Q: A tyrosine on a helix of Evansella acylphosphatase lies within reach of all three CDR loops of this nanobody. What surrounds it?

Target: MVRYKGVVEGRVQGVGFRYFTKQLALEAELTGWVKNTPEGTVEFEVQGNRSAVRSFMRKIQQAKYPAKVTNLSLKNIHPLNNETKFKIIYT

Starting nanobody: QVQLQESGGGLVQPGGSLRLSCAASGSILSNYANGWYRQAPGKQRELVAAIYSPVFRRYADSVKGRFTISRDNAKNTVYLQMNSLKPEDTAVYYCTALGETRSGAYWGQGTQVTVSS

Predicted starting complex, target first:
């Protein structure tokens, strides 16, 4: 069980990227959240099996047109207990 | 609450075409990400196509160039156009609507597609 915080830079807002992110997370049985930031980036936290999280992060970086990921910053953080959902949030 | 109803499945020969429809009620489909999943006998359910925005679509590698997902907002309906069908496309196809906060998607009942000579 691992958890990562990620900041995604590029053309990632206004194109459906948060729903793409959520669908990838659900396919891999991951929990966490994703949001747009006022700075024009997308932030997420993702938690689950190490291999599944690694695959998720690779697919985020490889997002195709109309999205374009120019940078992905990652930080390993402490896992949460009892998280069962992956949500799109606004805070 | 969204109710989804698929139609358009059936038996078709290899190389043929089908168009699946998914009509929604109880909510507006454009407020959701929409998708098509399929499940063949003895296999896990897999994503076939998704539409995340008017400009952002995703396809499974096995169907790229042959299948097209689209949405008609006026009819509150999502479609899957399936061309150049192969026996390995035989499956039950499910329409989905994925919201922001619900853990999973809403699912239709499924429609059978059988590709056989």
């Amino acid at each position: 069980m691992v958890r990562y915080k990620g900041v995604v830079e590029g053309r990632v807002q206004g194109v459906g990227f948060r729903y793409f992110t959520k669908q990838l997370a659900l396919e891999a049985e991951l929990t966490g959240w994703v949001k747009n930031t006022p700075e024009g980036t997308v932030e997420f936290e993702v938690q689950g099996n190490r291999s599944a999280v690694r695959s998720f992060m690779r697919k985020i970086q490889q997002a195709k047109y109309p999205a374009k990921v120019t940078n992905l910053s990652l930080k390993n953080i402490h896992p949460l207990n009892n998280e069962t959902k992956f949500k799109i949030i606004y805070t | 609450q969204v109710q989804l109803q698929e139609s358009g499945g059936g038996l078709v020969q290899p190389g043929g075409s089908l168009r699946l429809s998914c009509a929604a009620s109880g909510s507006i489909l454009s407020n959701y990400a929409n998708g098509w999943y399929r499940q063949a006998p003895g296999k896990q359910r897999e994503l076939v196509a998704a539409i995340y925005s008017p400009v952002f679509r995703r396809y499974a590698d096995s169907v790229k160039g042959r299948f097209t997902i689209s949405r008609d907002n006026a009819k509150n309906t999502v479609y899957l156009q399936m061309n150049s069908l192969k026996p390995e496309d035989t499956a039950v196809y499910y329409c989905t609507a994925l919201g922001e906060t619900r853990s999973g998607a809403y699912w239709g009942q499924g429609t059978q597609v059988t590709v056989s000579s």

A: That is the target's Tyr19. Its helix also carries Phe20, Lys22, Gln23, Leu26 and Glu27, flanked by loops around Gly16 and Pro66 and a strand including Lys85 to Ile88. Numbering runs sequentially along each chain, without an antibody scheme. All structures and outcomes here are computed predictions, with no binding measurements behind them.

Q: What does the swap G99Y do in the binder's CDR3?

A: It is computed to be strongly unfavorable. Tyr99 keeps the backbone hydrogen bond to target Lys22, but neighboring Leu98 loses target Leu26. Glycine's small size or flexibility may help the loop settle.

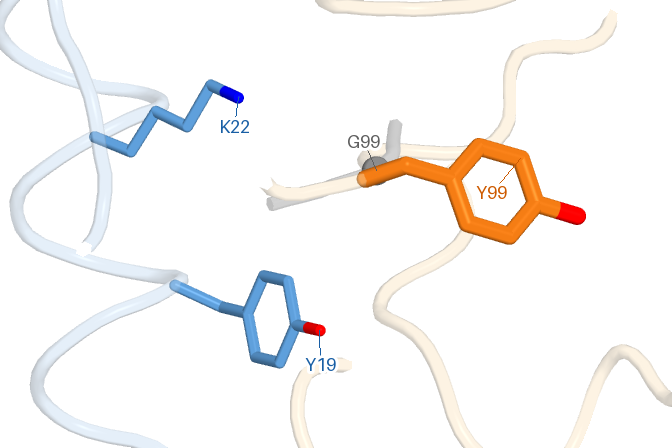
G99Y beside target Tyr19 and Lys22, with the old side chain gray, the new one orange and target residues blue. Each close-up shows one of several predicted models, with close polar atoms joined by dashes; some don't hold up in repeat predictions, and the text doesn't count them.

Q: What about N31L, S53Q, S103G and G104R together?

A: This mutant is computed to be very unfavorable, with no reliable placement on the target. Originally, binder Asn31 makes a backbone hydrogen bond to target Tyr19, Ser53 bonds to the target's Val15 backbone, and Ser103 touches target Lys85. No single swap can be blamed.

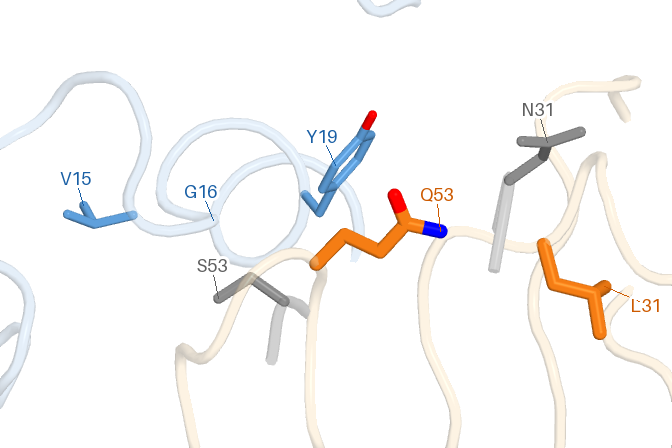
S53Q and N31L near target Val15, Gly16 and Tyr19.

Q: And Y52L, V55E and F56I in CDR2, with S103G?

A: The result is strongly unfavorable, and the pose uncertain. The binder's Tyr52 and Phe56 normally lie against target Gly16 and Phe20, with Tyr52 hydrogen bonding to target Gln23. Aliphatic replacements may cover that surface poorly, though the other swaps could contribute.

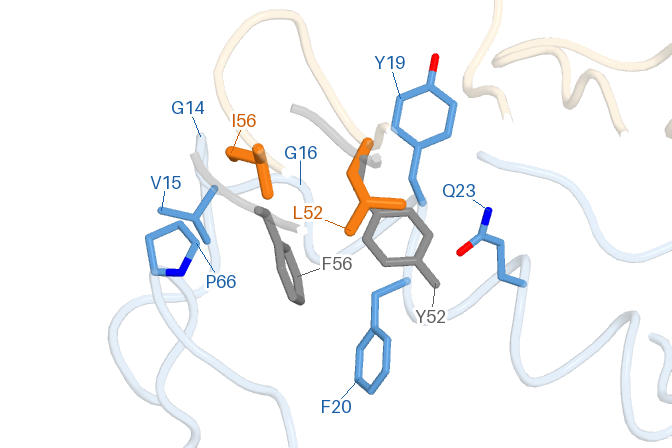
F56I and Y52L with target Gly16, Tyr19, Phe20 and Gln23.

Q: How does a mutant with Y32N, F56L, E100R and R102P fare?

A: It too is computed to be highly unfavorable, with no dependable pose. Among other changes, it reverses the charge of binder Glu100, which contacts target Tyr19, pairs backbones with target Ile88 and hydrogen bonds to target Tyr90.

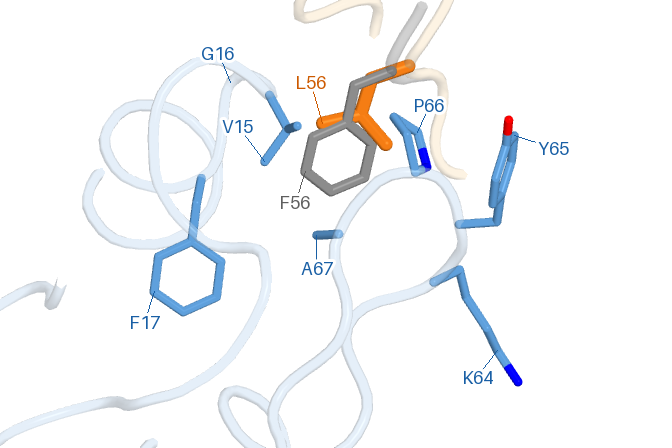
F56L among target Val15, Gly16, Pro66 and Ala67.

Q: What happens with Y52S, R102L, S103T and G104R?

A: The prediction is heavily unfavorable and leaves the binder's position unresolved. Serine cannot span the target surface from Gly16 to Gln23 as Tyr52 does, which is one possible cause alongside the altered CDR3.

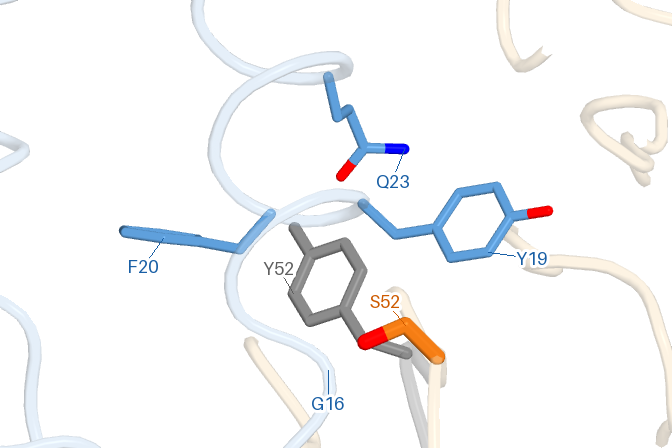
Y52S laid onto the earlier pose, with target Gly16, Tyr19, Phe20 and Gln23.

Q: And R102P alone, in CDR3?

A: That swap is computed to be unfavorable. Pro102 rests against target Lys85 and Lys87 but lacks Arg102's backbone hydrogen bond to target Lys22. Binder Glu100 also loses its backbone pairing with target Ile88, suggesting that proline's rigid ring distorts the loop.

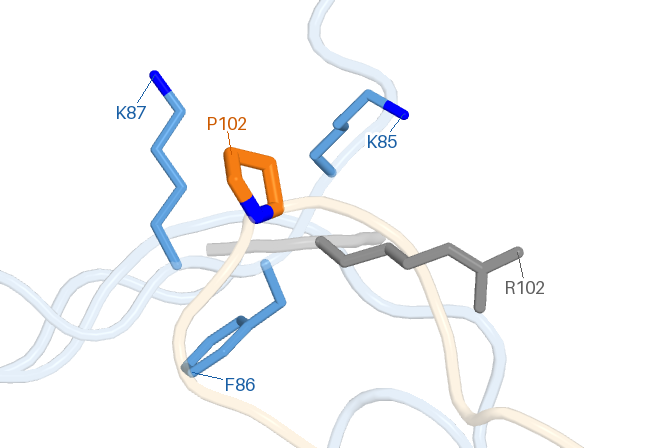
R102P beside target Lys85, Phe86 and Lys87.

Q: What does V55A do in CDR2?

A: It is computed to be favorable, and this mutant replaces the start as the best design so far. Alanine touches target Pro66 just as valine does, while binder Phe56 loses contact with target Val15. A smaller side chain may fit more easily, but the contacts don't explain the gain.

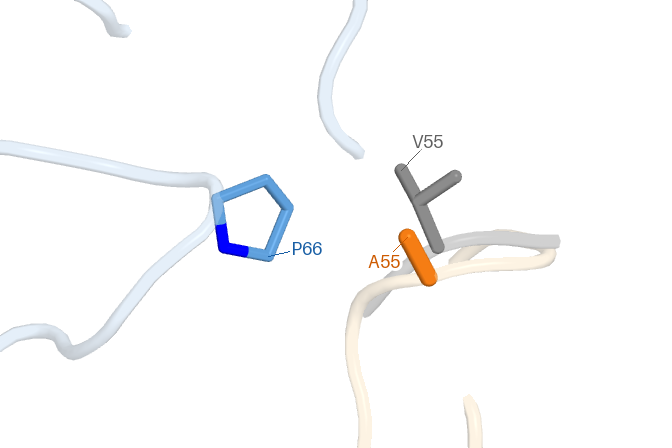
V55A next to target Pro66.

Q: With Ala55 carried forward, what about R102T?

A: The computed effect is about neutral, so the swap is not kept. Thr102 preserves the backbone hydrogen bond to target Lys22, which suggests that the main chain matters more here than arginine's charge.

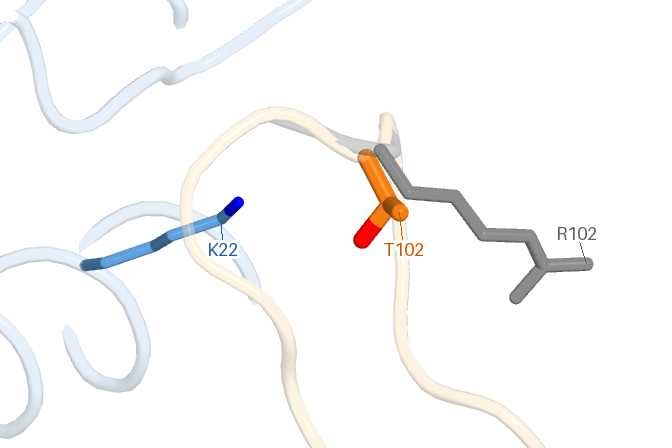
R102T next to target Lys22.

Q: How does F56L do by itself?

A: It comes out strongly unfavorable, with no trustworthy pose. Phe56 nestles among target Gly16, Phe20, Pro66 and Ala67. Leucine is also hydrophobic, so the flat ring's shape probably matters.

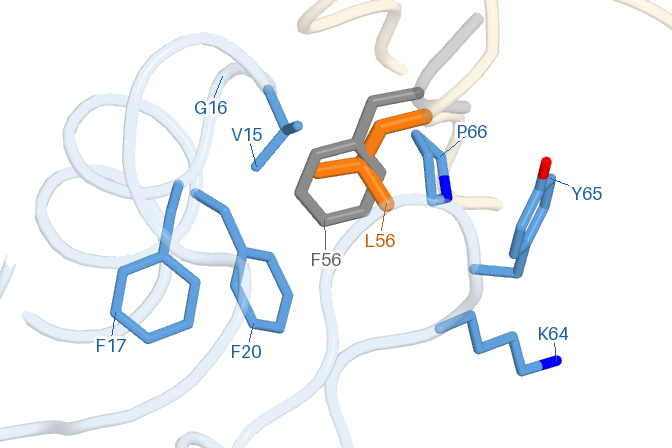
F56L with target Gly16, Phe20 and Pro66.

Q: And F56Y?

A: Tyrosine is also computed to be very unfavorable. It touches the same target residues as phenylalanine, so the contacts offer no explanation. Perhaps this largely nonpolar niche cannot accommodate the added hydroxyl.

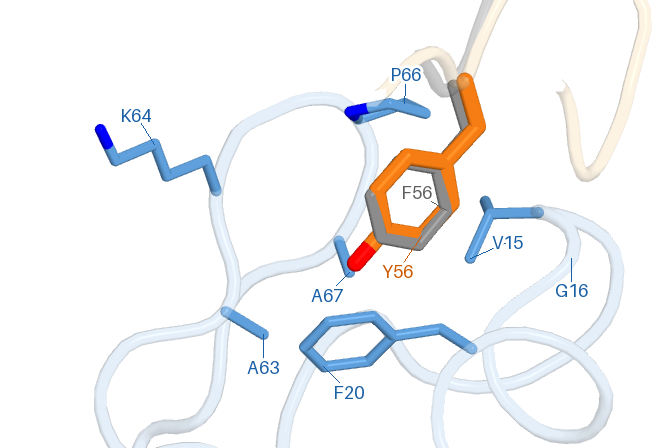
F56Y amid target Gly16, Phe20, Pro66 and Ala67.

Q: What about L98I in CDR3?

A: The swap is computed to be unfavorable. Ile98 keeps target Lys22 and Gln23 but misses Leu26, and binder Glu100 loses its backbone bonds to target Lys22 and Ile88. New hydrogen bonds, including binder Tyr37 to target Glu27, apparently don't compensate. Branching nearer the backbone may shift the loop.

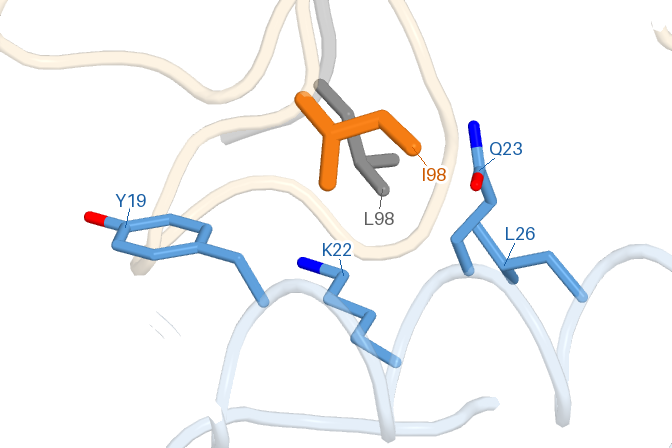
L98I against target Lys22, Gln23 and Leu26.

Q: And L98P at the same position?

A: Proline is strongly unfavorable in the prediction. Leu98's contacts with the helix disappear. Binder Glu100 gains a salt bridge to target Lys85 but gives up target Tyr19 and its backbone bond to target Lys22. Leucine's shape seems to help position CDR3.

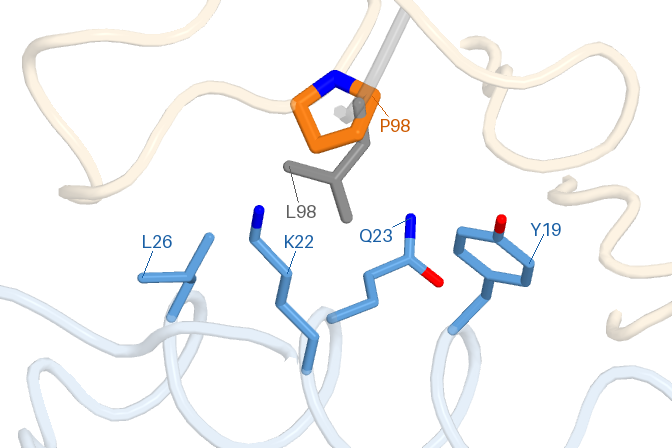
L98P near target Tyr19, Lys22, Gln23 and Leu26.

Q: What comes of Y32E, A33S, L98Y and G104P?

A: Together they are computed to be highly unfavorable, and no clear pose emerges. Beforehand, binder Ala33 sits against target Tyr19, which Tyr32 only grazes. A more polar CDR1, a bulkier residue 98 or a stiffer CDR3 could each be responsible.

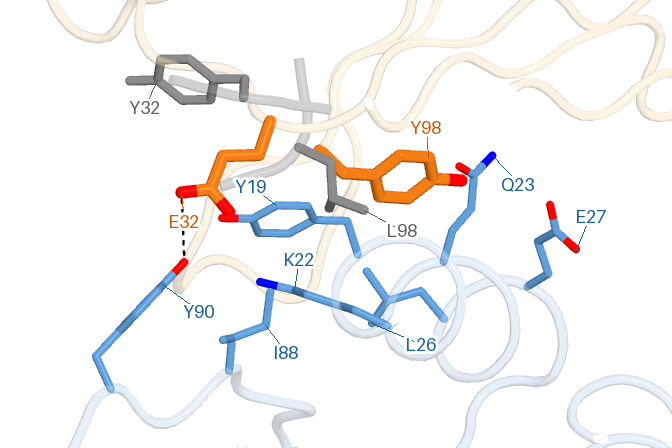
L98Y and Y32E with target Tyr19, Lys22, Gln23 and Leu26.

Q: How about A50T, A55I, F56N and R58F, all in CDR2?

A: This mutant is very unfavorable and cannot be placed reliably. It removes both the Phe56 ring and Arg58, which leans on target Phe20 and forms a salt bridge with target Glu27. Losing the ring may be enough, judging by the single swaps.

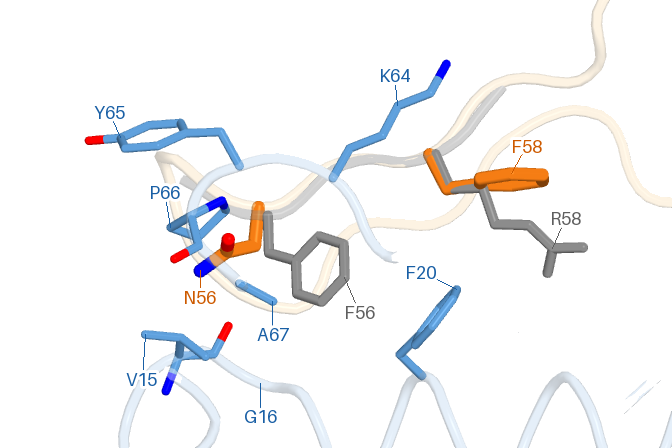
F56N and R58F laid onto the earlier pose, near target Gly16, Phe20 and Pro66.

Q: What does F56P do?

A: Its computed effect is strongly unfavorable, leaving the pose in doubt. Proline constrains the backbone and presumably cannot fill the space between target Phe20 and Pro66 as phenylalanine does.

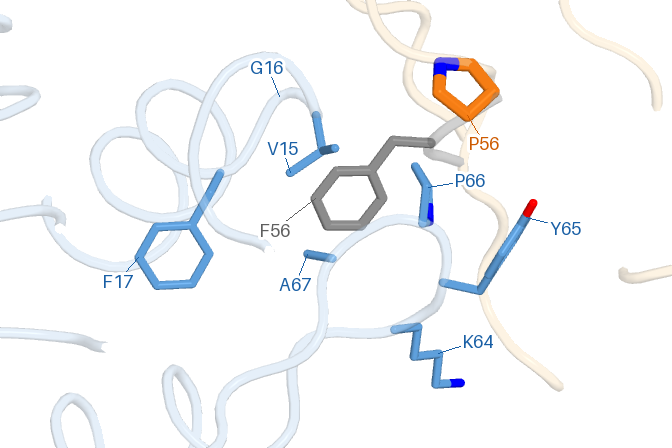
F56P beside target Gly16, Pro66 and Ala67.

Q: What about R102P now that Ala55 is present?

A: Against the best design so far, it is computed to be very unfavorable. Pro102 loses the bond to target Lys22 and only brushes target Lys85. Binder Glu100 loses its backbone bonds to target Lys22 and Ile88, again pointing to a distorted loop.

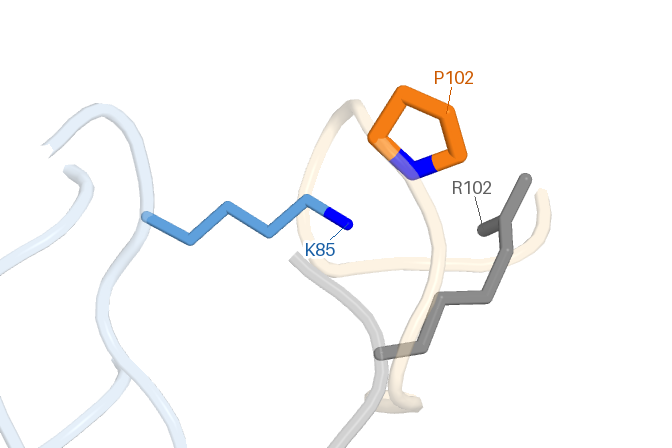
R102P near target Lys85, with the old binder laid onto the new pose.

Q: And I28S and N31D in CDR1, with R102T and A105L in CDR3?

A: The combination is computed to be favorable and becomes the best design so far. Asp31 and Thr102 retain the backbone bonds to target Tyr19 and Lys22, respectively. Residue 28 still makes no lasting contact, Leu105 newly grazes target Gln23, and framework Leu47 loses touch with that glutamine. These small changes don't explain the gain, and R102T alone is neutral.

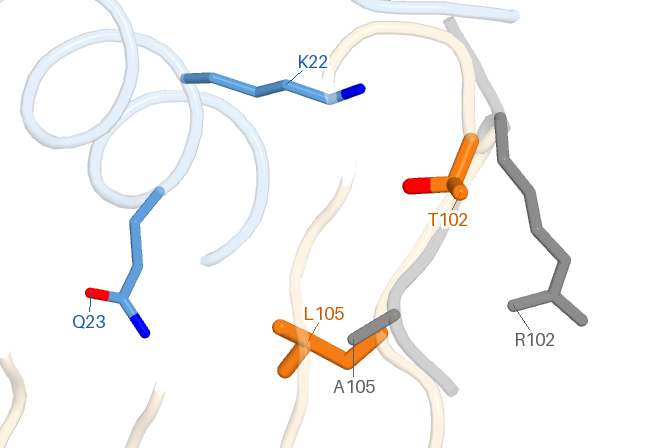
R102T and A105L with target Lys22 and Gln23.

Q: On that background, what do Y52T, F56Q, L98H and G99E do?

A: They are computed to be strongly unfavorable, with no settled pose, and are not kept. Polar side chains replace the rings covering target Gly16 and Phe20 and the leucine against target Lys22 and Gln23. The CDR3 glycine goes too, so several losses probably combine.

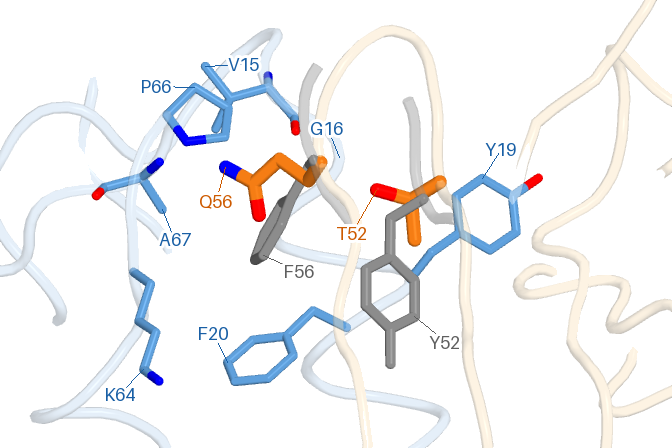
F56Q and Y52T laid onto the earlier pose, with target Gly16, Tyr19, Phe20 and Pro66.

Q: Which design is best overall?

A: The one carrying I28S, N31D, V55A, R102T and A105L. It is computed to be far more favorable than the start, with a confidently predicted interface.

Final nanobody: QVQLQESGGGLVQPGGSLRLSCAASGSSLSDYANGWYRQAPGKQRELVAAIYSPAFRRYADSVKGRFTISRDNAKNTVYLQMNSLKPEDTAVYYCTALGETTSGLYWGQGTQVTVSS

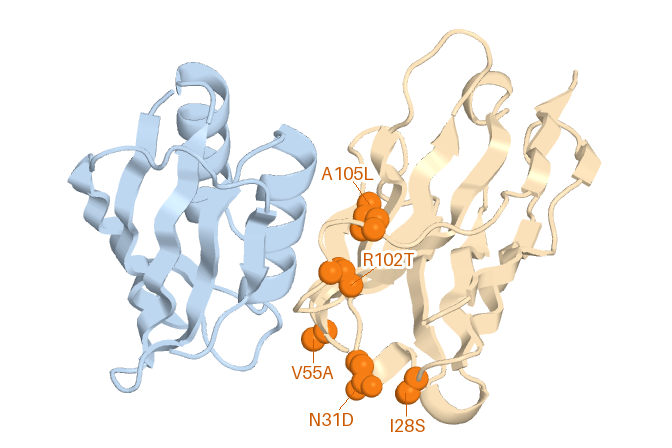
The final complex, with the target pale blue, the binder pale orange and side chains that differ from the start as orange spheres.

Q: What does this target want from a binder?

A: The predictions favor phenylalanine at binder position 56, between target Phe20 and Pro66, with a small alanine at 55. In CDR3 they favor Leu98 against the helix, glycine at 99, and arginine or threonine at 102, preserving backbone bonds to target Lys22 and the pairing of binder Glu100 with target Ile88.

The best model also keeps binder Tyr52 across the helix, Arg58 opposite target Glu27 and Glu100 bonded to target Tyr90, though no single swap tests these. The predictions argue against proline at 56, 98 or 102, tyrosine at 99, and even swaps as conservative as F56Y and L98I.